Side-chain swaps in a nanobody against a Porphyromonas PqqD family protein

The target was a PqqD family protein from Porphyromonas, or possibly one domain of it, with the sequence: MRVKDNLSLRKIADEYIMIADVGDHLDYTKAIGLNETAVYLIESVQGKEFDAELWAKLLTERYEVSYEEALADVAKLIDKLREVGILE

The starting nanobody, numbered sequentially rather than by an antibody scheme, was: EVQLVESGGGQVETGGSLRLSCQASGSSSRLYLMAWFRQRPGKEREFVATIMRRKGSTTYGSSVKGRFTISRDNAKSTVYLQMNSLKPEDTAVYYCYAESILGSSWGQGTQVTVSS

All structures and binding outcomes here were computed predictions, and none was measured in an experiment.

The first mutant swapped R to Y at position 30 in CDR1 and I to V at position 101 in CDR3. Binder R30 had rested against target E69 and formed a salt bridge with D73, while I101 had packed against target D73 and L77. The mutant ranked lower than the starting design, which remained the incumbent. No reliable pose emerged. Removing a positive charge beside two acidic residues was a plausible cause, but the swaps could not be separated.

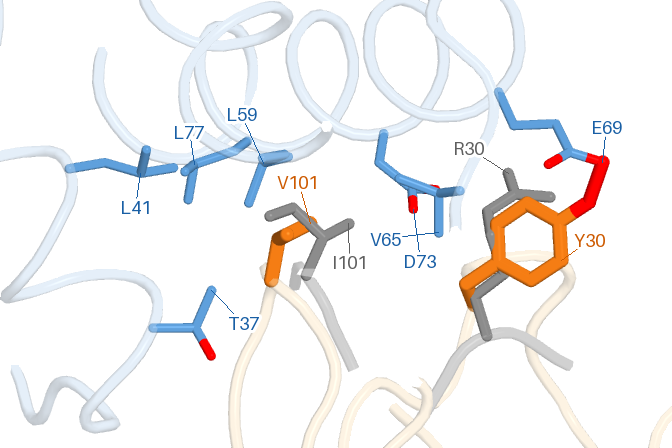
R to Y at position 30 and I to V at position 101 near target E69, D73 and L77, with old side chains gray, new ones orange and target residues blue. These views use one predicted model apiece and draw its polar contacts as dashes; the text goes by what most predictions agree on, which may be fewer bonds.

The swap of I to V at position 101 was then paired with L to R at position 33 in CDR1, where the leucine had only grazed target E36. This pair was computed to be highly favorable and became the incumbent. R33 formed a salt bridge with E36, V101 kept the isoleucine's contacts, and binder E99 no longer lay against the like-charged E36. In CDR2, M52 and R53 gained packing on target Y63 and V65, respectively. Trading repulsion for attraction at E36 probably helped, although neither swap was tested alone.

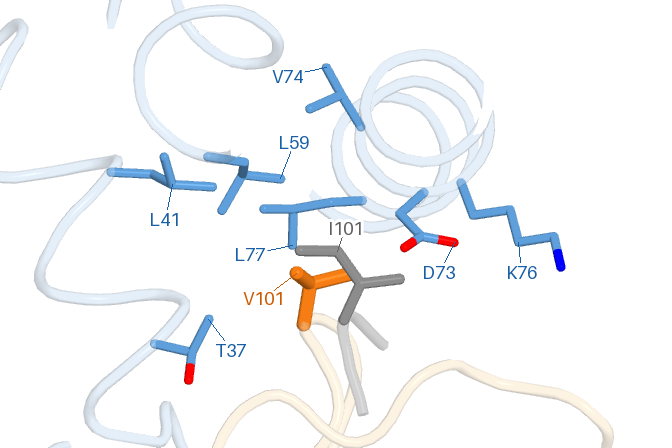
I to V at position 101, with target T37, L59, D73 and L77.

A single CDR3 swap, E to D at position 99, followed. The glutamate had packed against target N35 and hydrogen-bonded to the T37 side chain and the backbone of E36 and T37. The change was predicted to be severely damaging, and the mutant could not be placed with confidence. Aspartate keeps the charge but is one carbon shorter, suggesting that reach to the target backbone mattered.

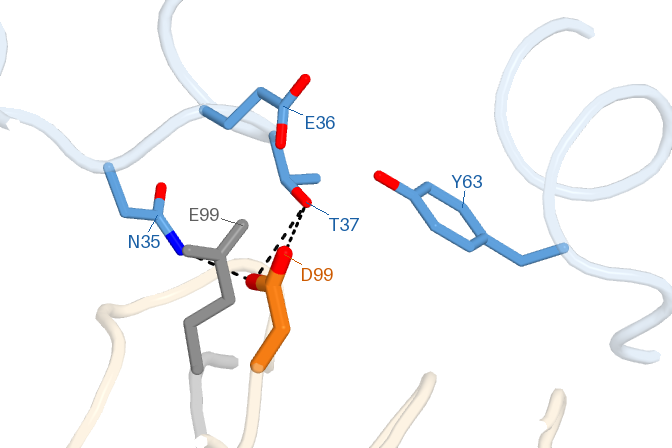
E to D at position 99, with target N35, E36 and T37.

Another mutant combined R to H at position 54 in CDR2 with E to N at position 99. Binder R54 had hydrogen-bonded to the backbone of target E61, and E99 had engaged N35 through T37. It ranked far below the incumbent. H54 lay against target E64, and binder R53 lost its backbone-to-backbone hydrogen bond with that residue. N99 bonded only to T37, without the backbone interactions, so a short side chain here may again have contributed.

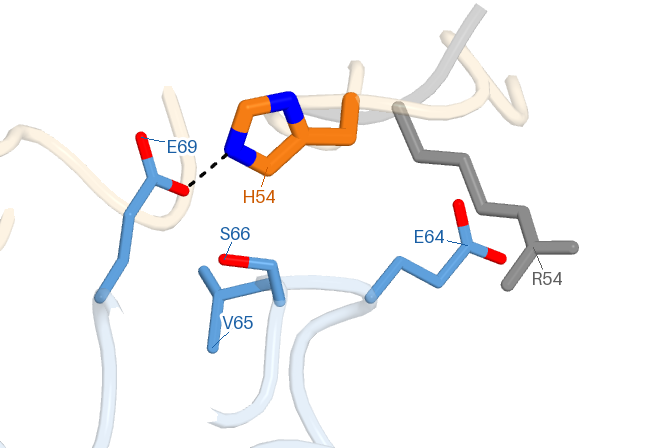
R to H at position 54, with the old binder overlaid on the new pose near target E64 and V65.

In CDR1, Y to F at position 32 was tested alone. The tyrosine had packed among target T37, L59, Y63, V65 and D73 and hydrogen-bonded to D73. The swap was computed to be strongly unfavorable and gave no dependable pose. Phenylalanine lacks only the hydroxyl, which implied that the bond to D73 was needed in addition to the ring.

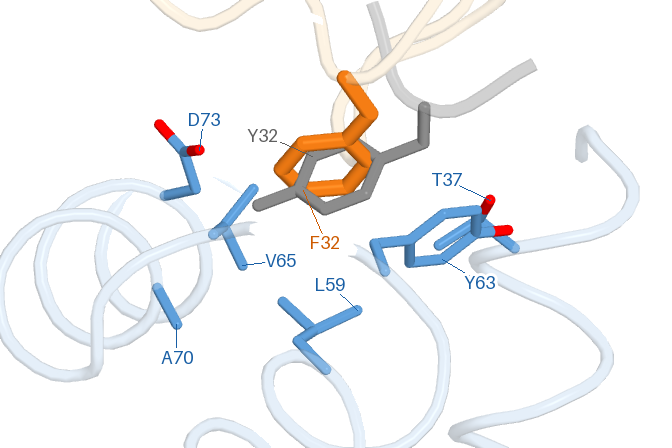
Y to F at position 32, with target T37, L59, Y63, V65 and D73.

Two arginines were replaced together, R to K at position 30 and R to I at position 33. In the incumbent, R30 had formed salt bridges with target E69 and D73 and bonded to the E69 backbone, while R33 had paired with target E36. The combination was predicted to be deleterious. K30 kept the E69 salt bridge but lost D73 and the backbone bond, and I33 touched E36 with no charge to offer. Either loss could have mattered, since arginine can engage more partners at once than lysine, and isoleucine cannot form a salt bridge.

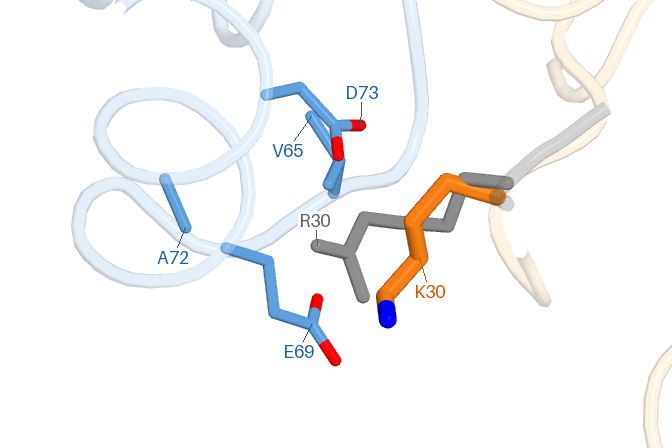
R to K at position 30, with target V65, E69 and D73.

The swap of R to G at position 54 removed the side chain that had bonded to the backbone of target E61. This mutant ranked higher and became the incumbent. G54 made only marginal contact with target E64, but binder M52 gained packing on R62, and binder R53 on Y63 and E64. A small, flexible residue may have let CDR2 settle against this stretch of the target, outweighing the lost bond.

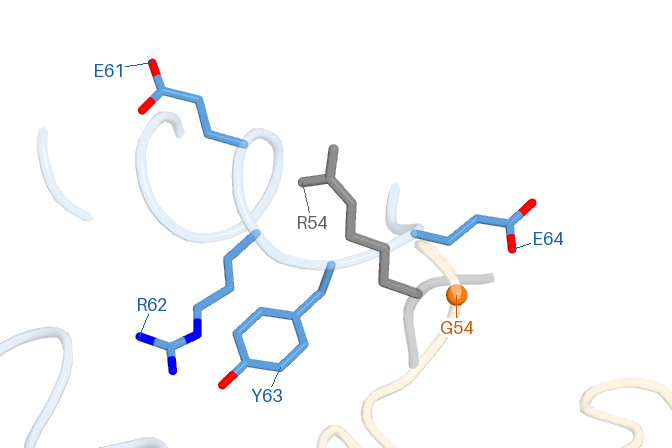
R to G at position 54, with target E61, R62, Y63 and E64.

The next mutant carried M to L at position 52, K to R at position 55 and E to D at position 99. Binder M52 and K55 had both leaned on target R62 and Y63, and E99 had held its bonds to E36 and T37. The set was computed to be unfavorable. L52 preserved the methionine's packing and R55 formed a salt bridge with target E64, but binder R53 lost its hold on E64, including the backbone bonds. D99 still bonded to T37 but missed the target backbone. The new salt bridge apparently did not make up for these losses.

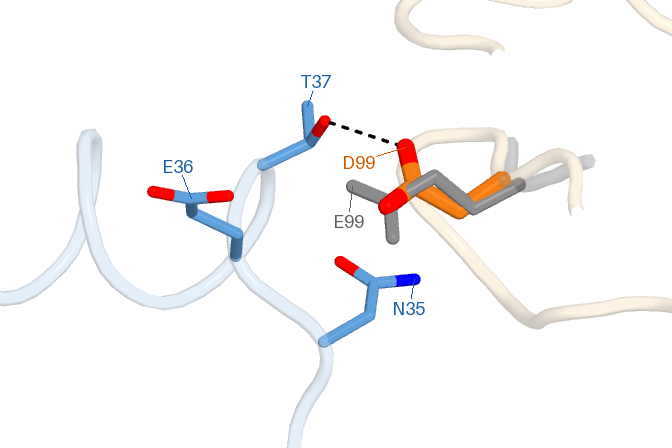
E to D at position 99, with target N35, E36 and T37.

R to E at position 53 was combined with Y to L at position 97 in CDR3. Binder R53 had packed against target Y63 and E64 and bonded to the E64 backbone, whereas Y97 had only brushed target N35. The mutant ranked much lower. E53 made little contact and L97 had no persistent partner. Binder E99 also lost its bonds to target T37 and lay near E36 again. Repulsion between E53 and target E64 was plausible, but position 97 may have shared responsibility.

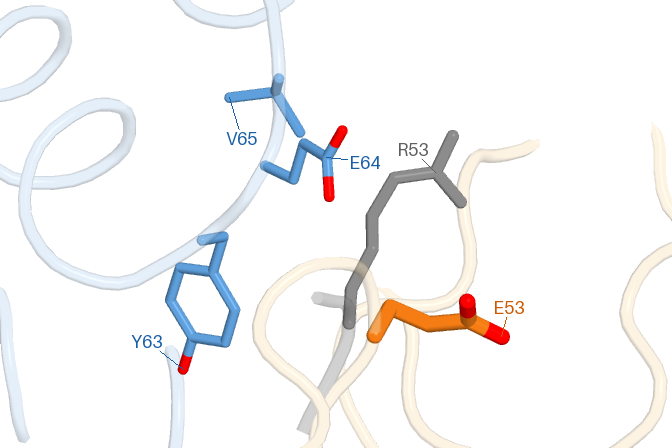
R to E at position 53, with target Y63, E64 and V65.

A further pair was R to N at position 30 and R to F at position 53. These arginines had engaged target E69 and D73, and target Y63 and E64, respectively. Together the swaps were predicted to be highly deleterious. N30 packed against V65 and hydrogen-bonded to D73, while F53 kept only the backbone-to-backbone bond with E64. Binder R72 gained a salt bridge to E64, but this seemingly could not replace two long, positive side chains on an acidic surface.

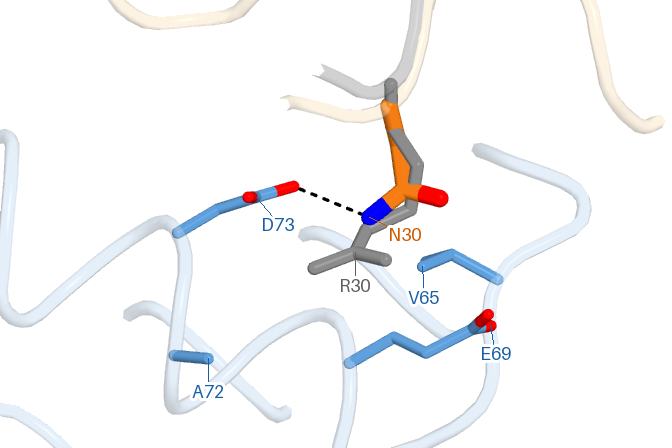
R to N at position 30, with target V65, E69 and D73.

Y to N at position 32 was tested with G to L at position 103 in CDR3. Binder Y32 had sat among target T37, L59 and Y63 while bonding to D73, and the G103 backbone had bonded to target N35. The prediction was strongly unfavorable, with no trustworthy pose. Asparagine was probably too small to stand in for the ring, although leucine may also have disturbed the backbone at position 103.

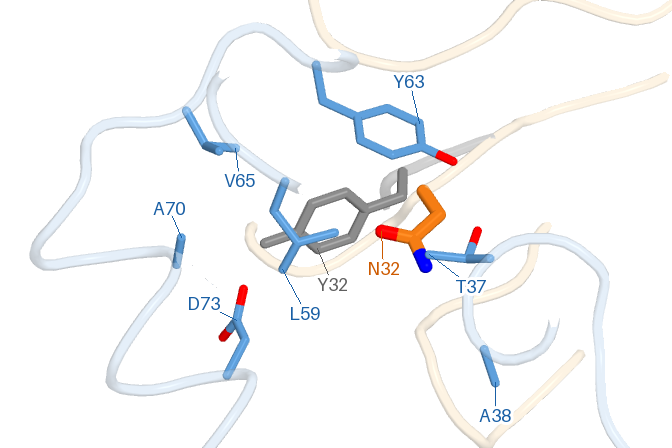
Y to N at position 32, overlaid on the incumbent's pose near target T37, L59, Y63 and D73.

Another CDR1 mutant swapped R to G at position 30 and Y to E at position 32. Both original residues had bonded to target D73, the arginine also reaching E69 and the tyrosine L59 and Y63. This design fell far below the incumbent in rank, and its placement was uncertain. The swaps removed both side-chain bonds to D73 and introduced a like charge, which probably disfavored docking.

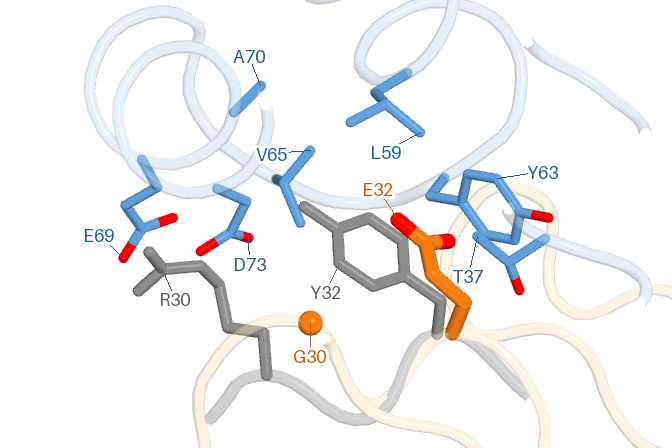
R to G at position 30 and Y to E at position 32, overlaid on the incumbent's pose near target Y63, E69 and D73.

The single swap of Y to W at position 97 replaced a residue that had scarcely met target N35. It was predicted to be very damaging. W97 made no lasting target contact, binder M52 and L102 lost packing on target R62 and L77, respectively, and binder S28 gained a hydrogen bond to target K76. These shifts did not clearly explain so large an effect, and the bulkier ring may have acted on the nanobody's own conformation.

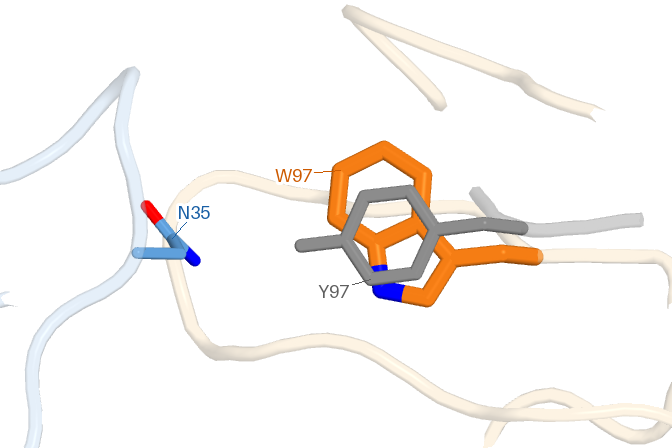
Y to W at position 97, with target N35.

Adjacent CDR3 residues were changed next, E to R at position 99 and S to T at position 100. Binder E99 had bonded to target E36 and T37, and the S100 backbone to N35. The mutant was computed to be markedly unfavorable. T100 retained the backbone bond, while R99 exchanged the glutamate's hydrogen bonds for a salt bridge with E36. Backbone amides near the start of a helix suit a carboxylate, which may explain why pairing with E36 was a poor substitute.

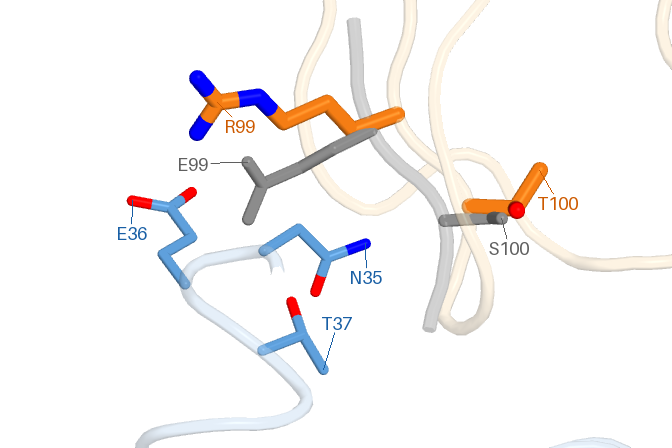
E to R at position 99 and S to T at position 100, with target N35, E36 and T37.

A triple mutant carried R to W at position 33, V to A at position 101 and G to K at position 103. Binder R33 had paired with target E36, V101 had packed against D73 and L77, and the G103 backbone had bonded to N35. It ranked far lower. W33 packed against E36 and Y63 without a salt bridge, A101 only skimmed its neighbors, and K103 kept the backbone bond. Binder M52 and R53 both lost packing on target Y63. The missing charge, the smaller residue at 101 and displacement of CDR2 could each have contributed.

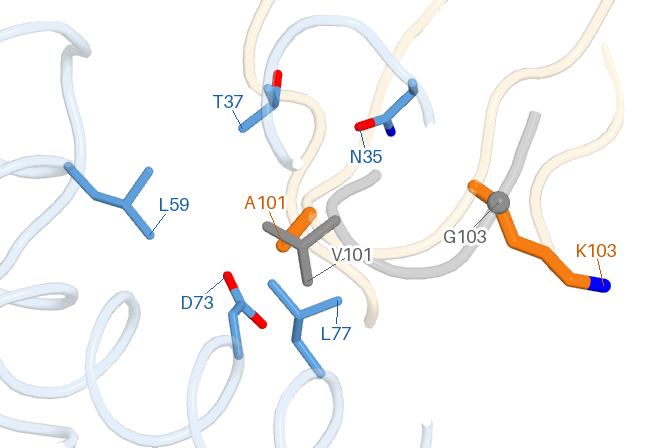
V to A at position 101 and G to K at position 103, with target N35, T37, D73 and L77.

Y to W at position 32, G to N at position 54 and E to V at position 99 were then combined. Binder Y32 had joined nonpolar packing to a bond with target D73, G54 had lightly touched E64, and E99 had bonded to E36 and T37. The combination was predicted to be strongly deleterious and yielded no reliable pose. Tryptophan lacks the tyrosine hydroxyl and valine has no hydrogen-bonding side chain, so either might have been enough.

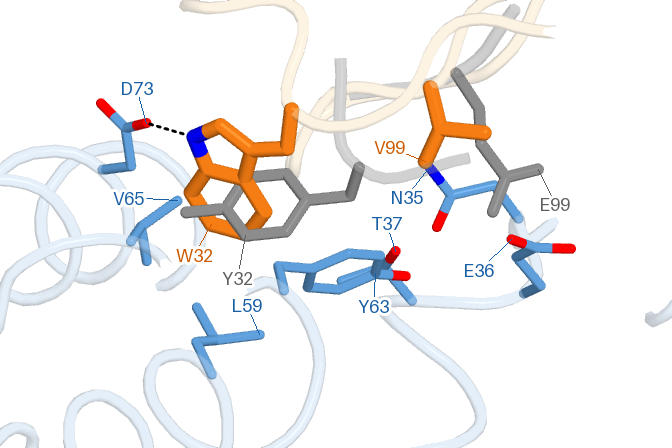
Y to W at position 32 and E to V at position 99, with target E36, T37, Y63 and D73.

Another set comprised M to L at position 52, S to E at position 100 and L to A at position 102. Binder M52 had packed against target R62 and Y63, the S100 backbone had bonded to N35, and L102 had lain against K76, L77 and K80. The mutant was predicted to be advantageous, and all three swaps were carried forward. L52 stayed on Y63, E100 kept the N35 bond, and A102 packed against L77 while its backbone bonded to K80. In CDR1, S28 gained hydrogen bonds to target K76 and S29 gained packing on D73. Trimming the leucine may have freed K76 for S28, but no swap could be credited individually.

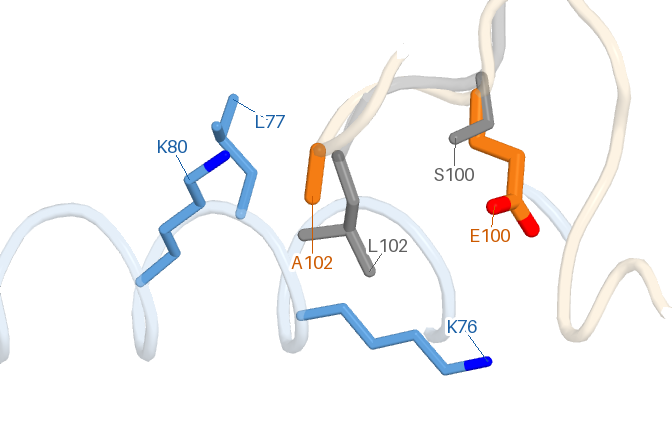
S to E at position 100 and L to A at position 102, with target K76, L77 and K80.

Y to K at position 32 was tested on this new incumbent, where the tyrosine had packed among target T37, L59, Y63 and V65 and bonded to D73. The swap was computed to be very unfavorable. K32 formed a salt bridge with D73 but lost L59 and V65. Binder S28 and S29 lost their contacts, and R30 approached the like-charged target K76. Taken with the phenylalanine result, this suggested that the site required both the ring and its hydroxyl.

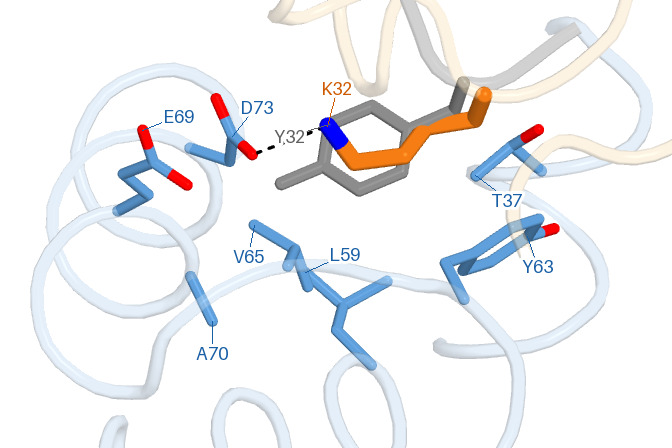
Y to K at position 32, with target L59, Y63, V65 and D73.

S to T at position 28 was paired with L to I at position 31, both in CDR1. Binder S28 had hydrogen-bonded to target K76, while L31 had no consistent target contact. The mutant ranked below the incumbent. Neither new residue engaged the target steadily, and binder S29 lost its packing on D73. Binder R30 lost its bond to the E69 backbone and neared K76, and R53 lost its backbone-to-backbone bond with target E64. Both new side chains branch close to the backbone and may have reshaped the loop.

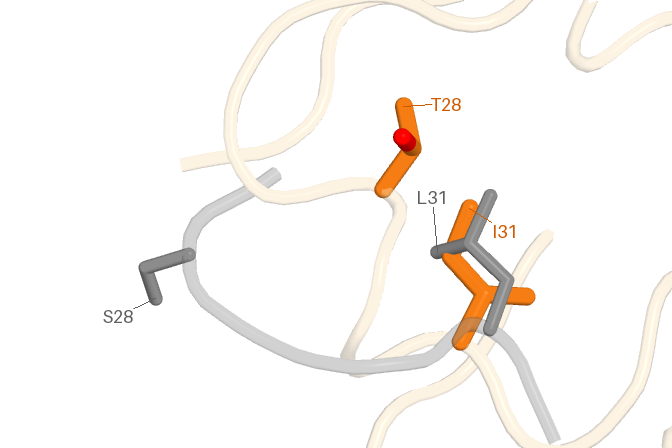
S to T at position 28 and L to I at position 31, with the old binder overlaid on the new pose and no target residue near enough to draw.

The best design overall carried L to R at position 33, M to L at position 52, R to G at position 54, S to E at position 100, I to V at position 101 and L to A at position 102. It ranked far above the start, and its interface was predicted with confidence. Its sequence was: EVQLVESGGGQVETGGSLRLSCQASGSSSRLYRMAWFRQRPGKEREFVATILRGKGSTTYGSSVKGRFTISRDNAKSTVYLQMNSLKPEDTAVYYCYAEEVAGSSWGQGTQVTVSS

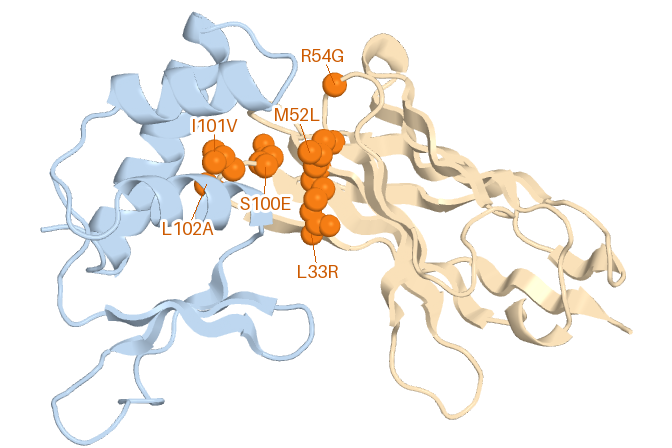
The final complex, with the target pale blue, the binder pale orange and side chains that differ from the start as orange spheres.

The predictions most clearly favored two binder residues. Tyrosine at position 32 supplied a ring for target T37, L59, Y63 and V65 and a hydroxyl for D73. Glutamate at position 99 was long enough to reach the backbone of target E36 and T37. Every mutant that replaced either ranked lower.

Around these, the predictions favored arginines facing acidic target residues, at position 30 for E69 and D73, position 33 for E36 and position 53 for E64, although this evidence came from combined swaps. Glycine was preferred to arginine at position 54. The best design also offered serine at position 28 to target K76, leucine at 52 to Y63, and valine at 101 and alanine at 102 to L77, while positions 100 and 103 bonded to N35 through their backbones. The predictions argued against enlarging Y97, placing negative charge beside target E64 or D73, and gaining a salt bridge at the expense of tyrosine packing or hydrogen bonds to the target backbone.